# A nanobody against a LysR-type helix-turn-helix domain

The target was an HTH LysR-type domain-containing protein from Actinomycetes.

Target sequence: MSLTALRVFRAVAEQGTFTTAAASLGYTQSAVSRQIAAIERVAGAELLERRRDGVRLTAAGRVVMRCAAVVLDEIDATARELSGLPGEAGTVRLG

Starting nanobody: EVQLVESGGGLVQPGGSLRLSCAASGFTSAGYTFAWFRQAPGKEREFVAESDDERTFQYGASVVGRFTMSRDDSKNTVYLQMNSLRAEDTAVYYCAATSEDNESGRLQYWGQGTLVTVSS

Backbone model:
């Protein structure tokens, strides 16, 4: 399960559609779809329920979203700590 | 150096048509995915269309049935035919591309954009 897949999953859940997530992230829509399929495979369950007006989290999706929020918040906090260290270099990005 | 240059934008009346072009240079690969995005003033960037090396075309819900993406590899150019234009289609339209080898799917190259204004 990759950090990219977790970021894409969070974006789809927050934005409500695959295409809005793609636009927000600067990804192809097909890449968004592949990342969602990959995380659902690892989870062994559908995490999103497709509806006419977009997508919604399933019960399993809410579990994974809670995990994703914690993991991504910790990764972002680490990146901020690294960028605050003395020395040369631009911002460090993990992803 | 890879560059994407959009053209064909302009002022058009509602119900009219425009054809946008995106000329690619610095690569000759048929292994690239191309996409169109747009951004209206004060709004988030919106997905419009994409085409990959499987020759699959996908469209945003707001434009499906009205816009058609096409590609001419002999000219390294992609197109967006926009029909039945509405005021809400007013935006800067961006062409973007990434190699099919890019497993993340992050669009690597972006054009500067071309403005489309739909106004009576």
């Amino acid at each position: 399960m990759s950090l990219t897949a977790l970021r894409v999953f969070r974006a789809v859940a927050e934005q409500g559609t695959f295409t809005t997530a793609a636009a927000s992230l600067g990804y192809t829509q097909s890449a968004v779809s592949r990342q969602i399929a990959a995380i659902e495979r690892v989870a062994g369950a559908e995490l999103l329920e497709r509806r006419r007006d977009g997508v919604r989290l399933t019960a399993a999706g809410r579990v994974v979203m809670r995990c994703a929020a914690v993991v991504l918040d910790e990764i972002d906090a680490t990146a901020r700590e690294l960028s605050g260290l003395p020395g040369e270099a631009g911002t460090v990005r993990l992803g | 150096e890879v560059q994407l240059v959009e053209s064909g934008g302009g002022l058009v009346q509602p119900g009219g048509s425009l054809r946008l072009s995106c000329a690619a240079s610095g690569f000759t690969s048929a292994g690239y995915t191309f996409a169109w995005f747009r951004q209206a003033p004060g709004k988030e960037r919106e997905f419009v269309a994409e085409s990959d090396d499987e020759r699959t075309f996908q469209y945003g819900a707001s434009v499906v049935g009205r816009f058609t993406m096409s590609r001419d590899d002999s000219k390294n150019t992609v197109y967006l035919q926009m029909n039945s234009l509405r005021a809400e289609d007013t935006a800067v339209y961006y062409c973007a591309a990434t190699s099919e080898d890019n497993e993340s799917g992050r669009l690597q190259y972006w054009g500067q954009g071309t403005l489309v204004t739909v106004s009576s």

All structures and outcomes here were computed, with each effect judged from a predicted interface rather than measured. Numbering is sequential along each chain, not by an antibody scheme.

The nanobody's CDR3 lay along the target's G26–Y27–T28 loop. Binder L107 rested against this loop and R106 against target Y27, while L107 and G105 made main-chain hydrogen bonds with target G26 and T28, respectively. E50 in CDR2 hydrogen-bonded to target Q29 and S30, and T33 in CDR1 met target T28. From the framework, F37 and R45 engaged target A23, F47 covered target T19 and Q29, and W110 lay against target G26.

## Round 1

E103D+G105T+L107V changed a residue grazing target Q35 and both CDR3 residues bonded to the target loop. The variant ranked far below the starting design. It had no reliable pose, though threonine and valine, branched near the main chain, may have hindered backbone pairing.

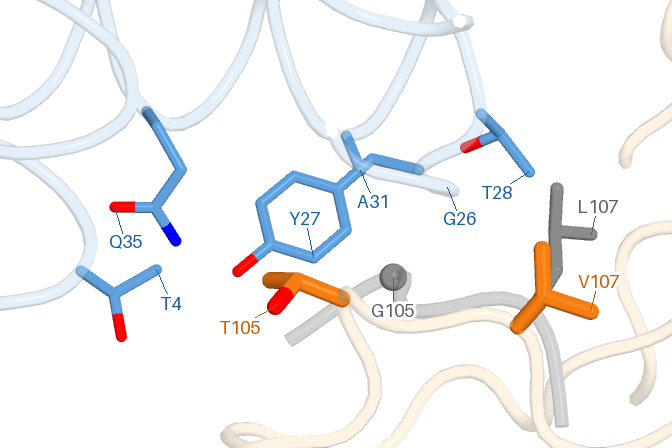
G105T and L107V near target G26, Y27 and T28, with old side chains gray, new ones orange and target residues blue. In every panel, a dashed line is a polar contact in that particular model; the text follows the consensus of the predictions, so the two can differ.

## Round 2

E50W+T98Y+G105L+L107E replaced the glutamate bonded to target Q29 and S30, a threonine brushing target T28, and the same loop-binding pair. Predicted binding was much weaker. No dependable pose emerged; tryptophan could hardly have reproduced the glutamate's hydrogen bonds, but any of the mutations might have contributed.

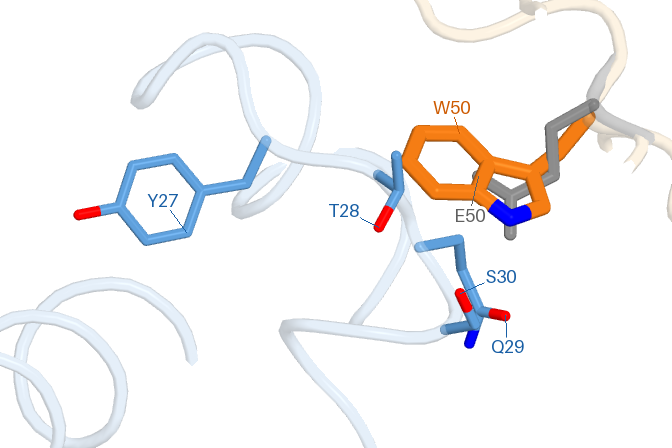
E50W, laid onto the earlier pose, beside target T28, Q29 and S30.

## Round 3

E103D+S104D+G105L+L107F altered that pair together with E103 and S104, which lay lightly against target Q35. The calculation disfavored it, and the starting design remained the current lead. Placement was uncertain, perhaps because the larger side chains crowded the target loop.

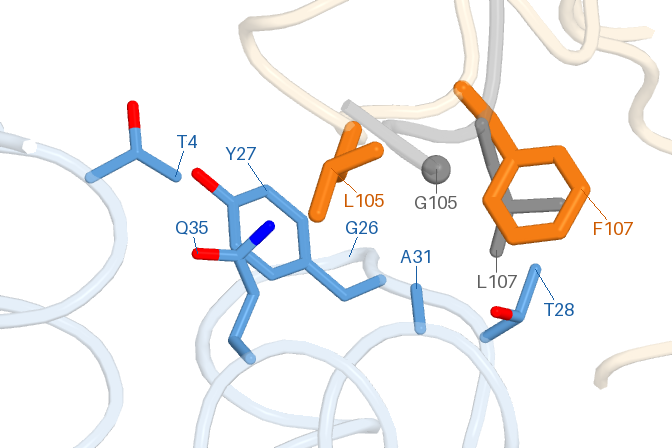
G105L and L107F near target G26, Y27 and T28.

## Round 4

In D101S+S104D+Q108K, only the serine had touched the target, skimming Y27, A31 and Q35. Predicted affinity was higher, and all these mutations entered the current lead. Binder D104 hydrogen-bonded to target Y27 and, through a main-chain bond, to Q35. That may have outweighed losing the contacts of binder T33 and G105 with target T28, although D104 was not tested alone.

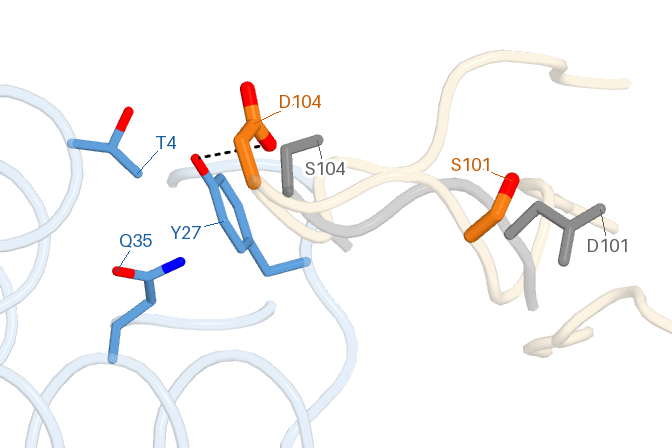
S104D and D101S, with target T4, Y27 and Q35.

## Round 5

S29I+Q58K+E100S+R106A changed Q58, then bonded to target S30, R106, lying against target Y27, and positions without lasting contact. This variant ranked higher and became the current lead. Binder K58 kept the hydrogen bond and A106 still met the tyrosine, so the contacts did not explain the gain.

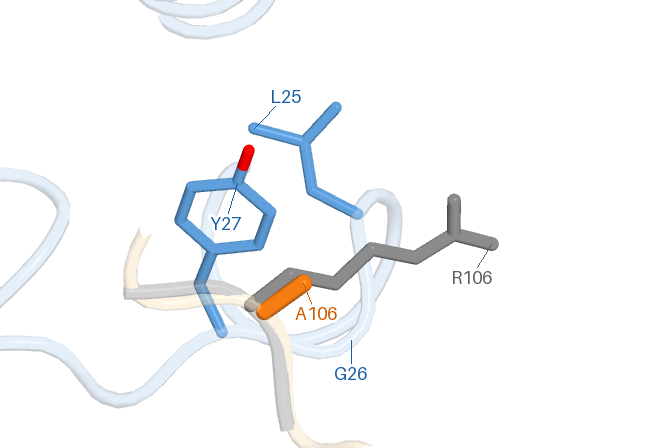
R106A beside target L25, G26 and Y27.

## Round 6

E50S+D52K+D104L+L107F replaced the binder's partners for target Q29 and S30 (E50), Q35 (D104) and the loop (L107), plus D52, which grazed target S30 and R34. Predicted affinity fell sharply. The model found no settled pose, plausibly because several anchors changed at once.

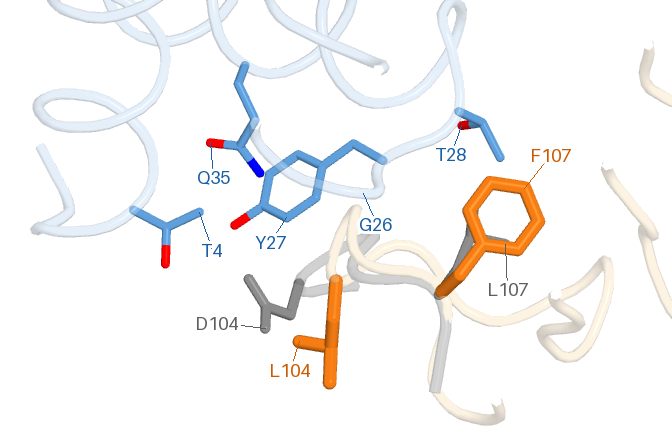
L107F and D104L near target G26, Y27, T28 and Q35.

## Round 7

D52L+F57L+A106R changed the aspartate near target S30, a phenylalanine without steady contact, and the alanine on target Y27. The ranking was essentially unchanged, and the current lead stood. Binder L52 settled against target T28 and S30, and R106 met Y27 as alanine had, suggesting latitude at both positions.

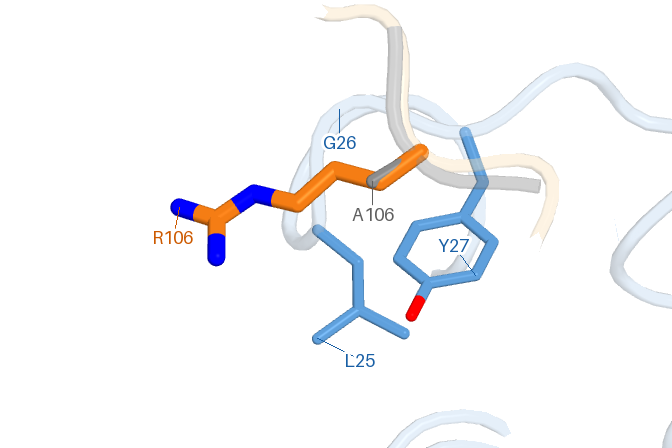
A106R beside target L25, G26 and Y27.

## Round 8

Of the residues replaced in A30S+T98V+N102D+A106M, only A106 had a steady partner, target Y27. Predicted binding was weaker. Binder M106 kept that contact, V98 brushed target T28, and D102 brushed target R34. Binder T33 and G105 regained target T28 and E103 bonded to target R34, but D104 lost target Q35. CDR3 may have shifted unfavorably.

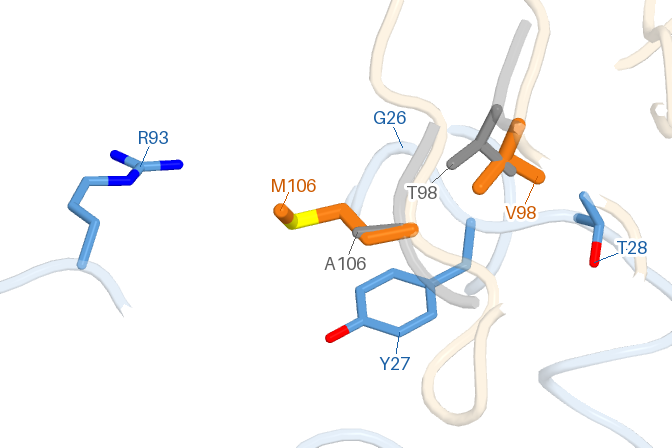
A106M and T98V, with target G26, Y27, T28 and R93.

## Round 9

A35M+E50D+D52S+K58R changed E50 and K58, both bonded to target S30, and residues lightly touching target T28 (A35) and S30 and R34 (D52). It ranked much lower. Binder M35 leaned on target T28, but D50 and S52 made no lasting contact, R58 only grazed target Q29, and D104 lost target Q35. New main-chain bonds elsewhere did not compensate. Aspartate kept glutamate's charge but probably lacked its reach.

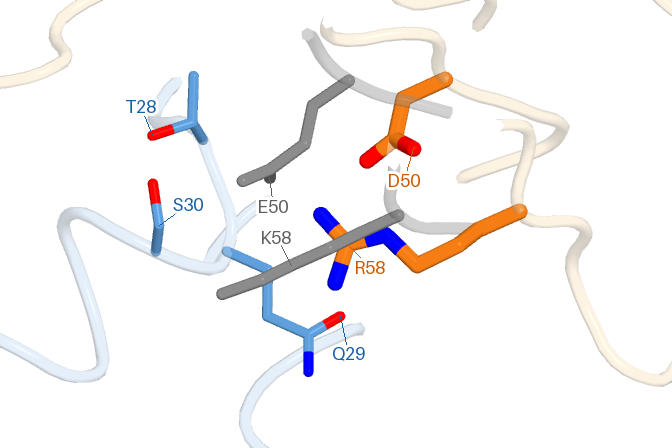
E50D and K58R beside target T28, Q29 and S30.

## Round 10

E50P+D104N+L107E replaced residues engaging target Q29 and S30, Q35, and the loop, respectively. The calculation strongly disfavored it and gave no trustworthy pose. Proline offered no side-chain hydrogen bonds, and glutamate at 107 may have suited leucine's packing site poorly.

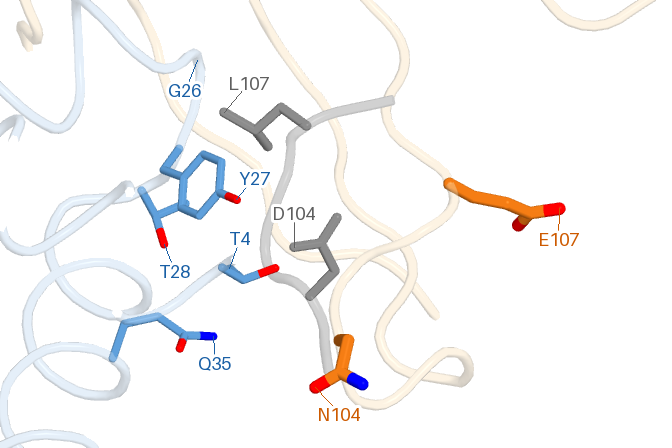
D104N and L107E, laid onto the earlier pose, near target G26, Y27, T28 and Q35.

## Round 11

G105Y alone replaced a glycine that now only skimmed target Y27, T28 and A31. Predicted affinity was lower. The tyrosine lay against target A31, R34 and Q35, while binder D104 lost its bond to Q35. Together with the threonine and leucine variants, this suggested that CDR3 needed glycine's small size or flexibility here.

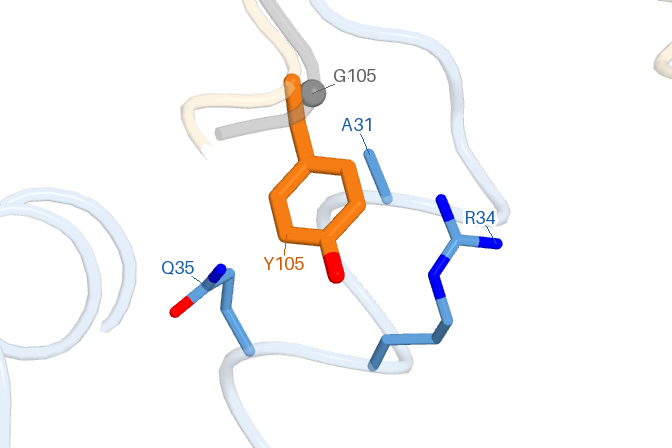
G105Y beside target A31, R34 and Q35.

## Round 12

K58Q+D104S+L107I restored the original residues at positions bonded to target S30 and Q35, and swapped the loop-binding leucine for its isomer. The variant fell far below the current lead. Binder Q58 bonded to target Q29 instead, and S104 lost the bond to Q35. I107 kept its main-chain bond to target G26 but missed T28, and binder W110 left G26. Leucine's shape probably mattered, though the reversions shared the possible blame.

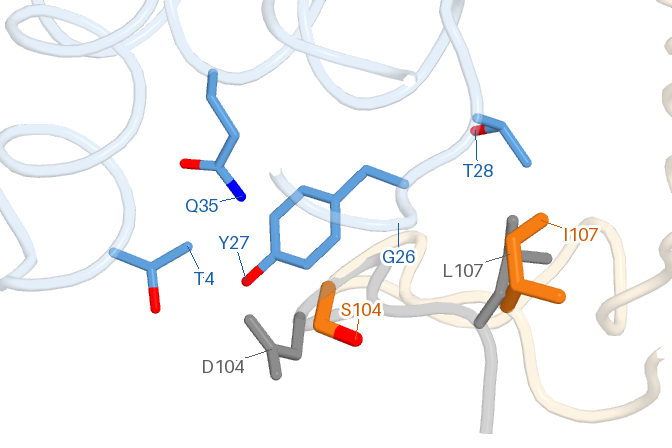
L107I and D104S near target G26, Y27, T28 and Q35.

## Round 13

D52N+K58E+E103F changed the lysine bonded to target S30, the aspartate near it, and the glutamate brushing target Q35. Predicted binding weakened. Binder N52 bonded to target S30 and F103 made a main-chain bond with Q35, but E58 merely grazed target Q29. Losing the lysine's bond, or placing another negative charge near binder E50, may have cost more than was gained.

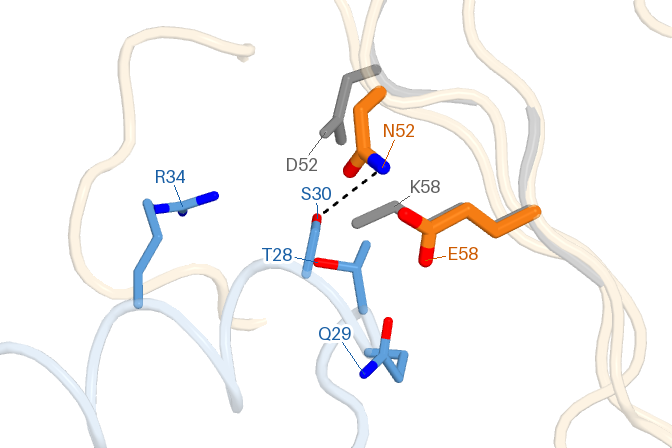
D52N and K58E beside target Q29, S30 and R34.

## Round 14

T33D replaced a CDR1 threonine in faint contact with target T28. The calculation favored it, making it the current lead. The aspartate had no steady partner, so although the gain belonged to this mutation, direct contacts did not account for it.

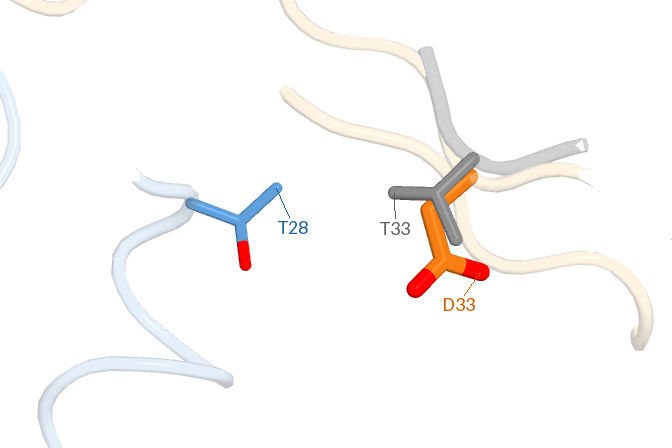
T33D near target T28.

## Round 15

D53S changed a CDR2 residue with no lasting target contact. Predicted affinity stayed about level, and the mutation was not kept. Serine found no partner either, consistent with a position outside the interface.

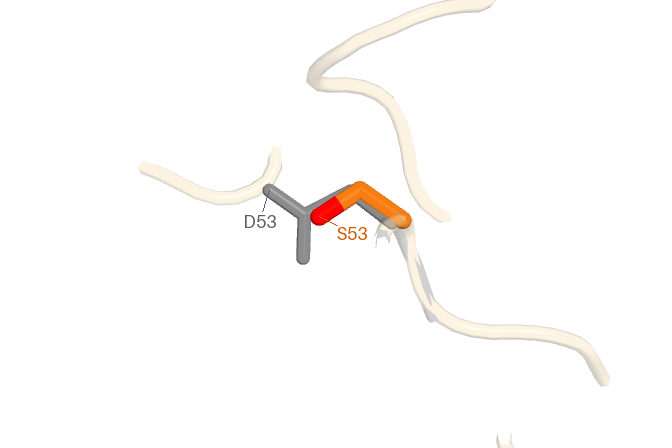
D53S, with no target residue close enough to be drawn.

## Round 16

F34V+K58R+L107G changed a phenylalanine without steady contact, the lysine bonded to target S30, and the leucine on the target loop. It ranked far lower. No convincing pose resulted; removing leucine's side chain was a likely contributor, though not an isolated one.

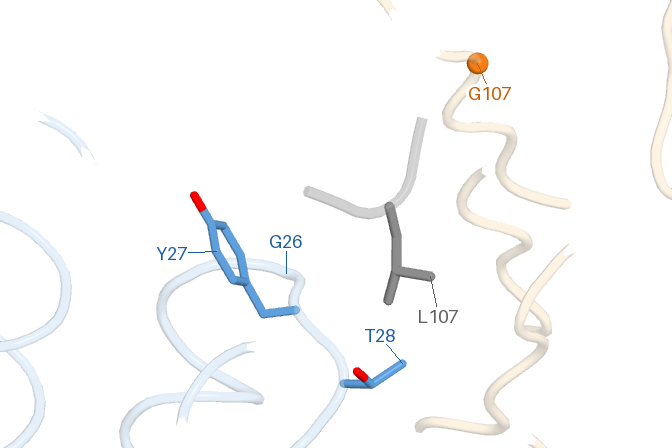
L107G, laid onto the earlier pose, beside target G26, Y27 and T28.

## The final design and what the predictions favor

The best design came from round 14 and carried S29I+T33D+Q58K+E100S+D101S+S104D+R106A+Q108K. It ranked far above the start, with a moderately confident predicted interface.

Final nanobody: EVQLVESGGGLVQPGGSLRLSCAASGFTIAGYDFAWFRQAPGKEREFVAESDDERTFKYGASVVGRFTMSRDDSKNTVYLQMNSLRAEDTAVYYCAATSSSNEDGALKYWGQGTLVTVSS

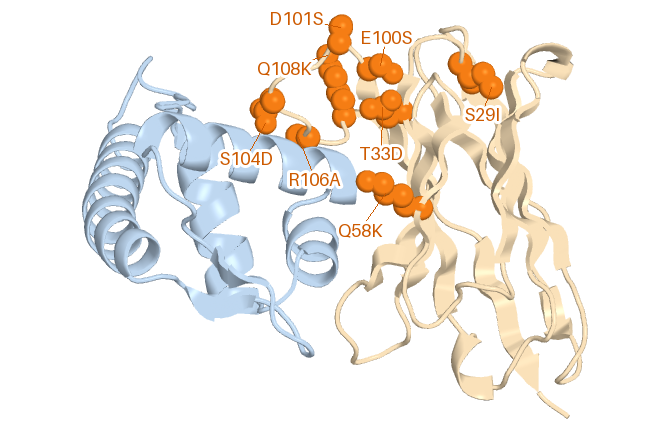
The final complex, with the target pale blue, the binder pale orange and side chains that differ from the start as orange spheres.

The predictions favored leucine at binder 107, covering target G26–T28 and pairing with the G26 backbone, and glutamate at 50, long enough to hydrogen-bond to target Q29 and S30. Every variant replacing either ranked lower, though each carried other mutations too. Framework residues F37, R45, F47 and W110 completed the interface but were never varied.

Around this core, the favored designs had lysine at 58 bonding to target S30, and aspartate at 104, which finally touched target T4 and bonded to Y27 and Q35. Aspartate at 33 helped for reasons the contacts left open. Alanine or arginine at 106 could meet target Y27, and position 53 tolerated serine. The calculations argued against adding bulk at G105, shortening E50 or reshaping L107, and extra contacts elsewhere did not rescue variants that made those changes.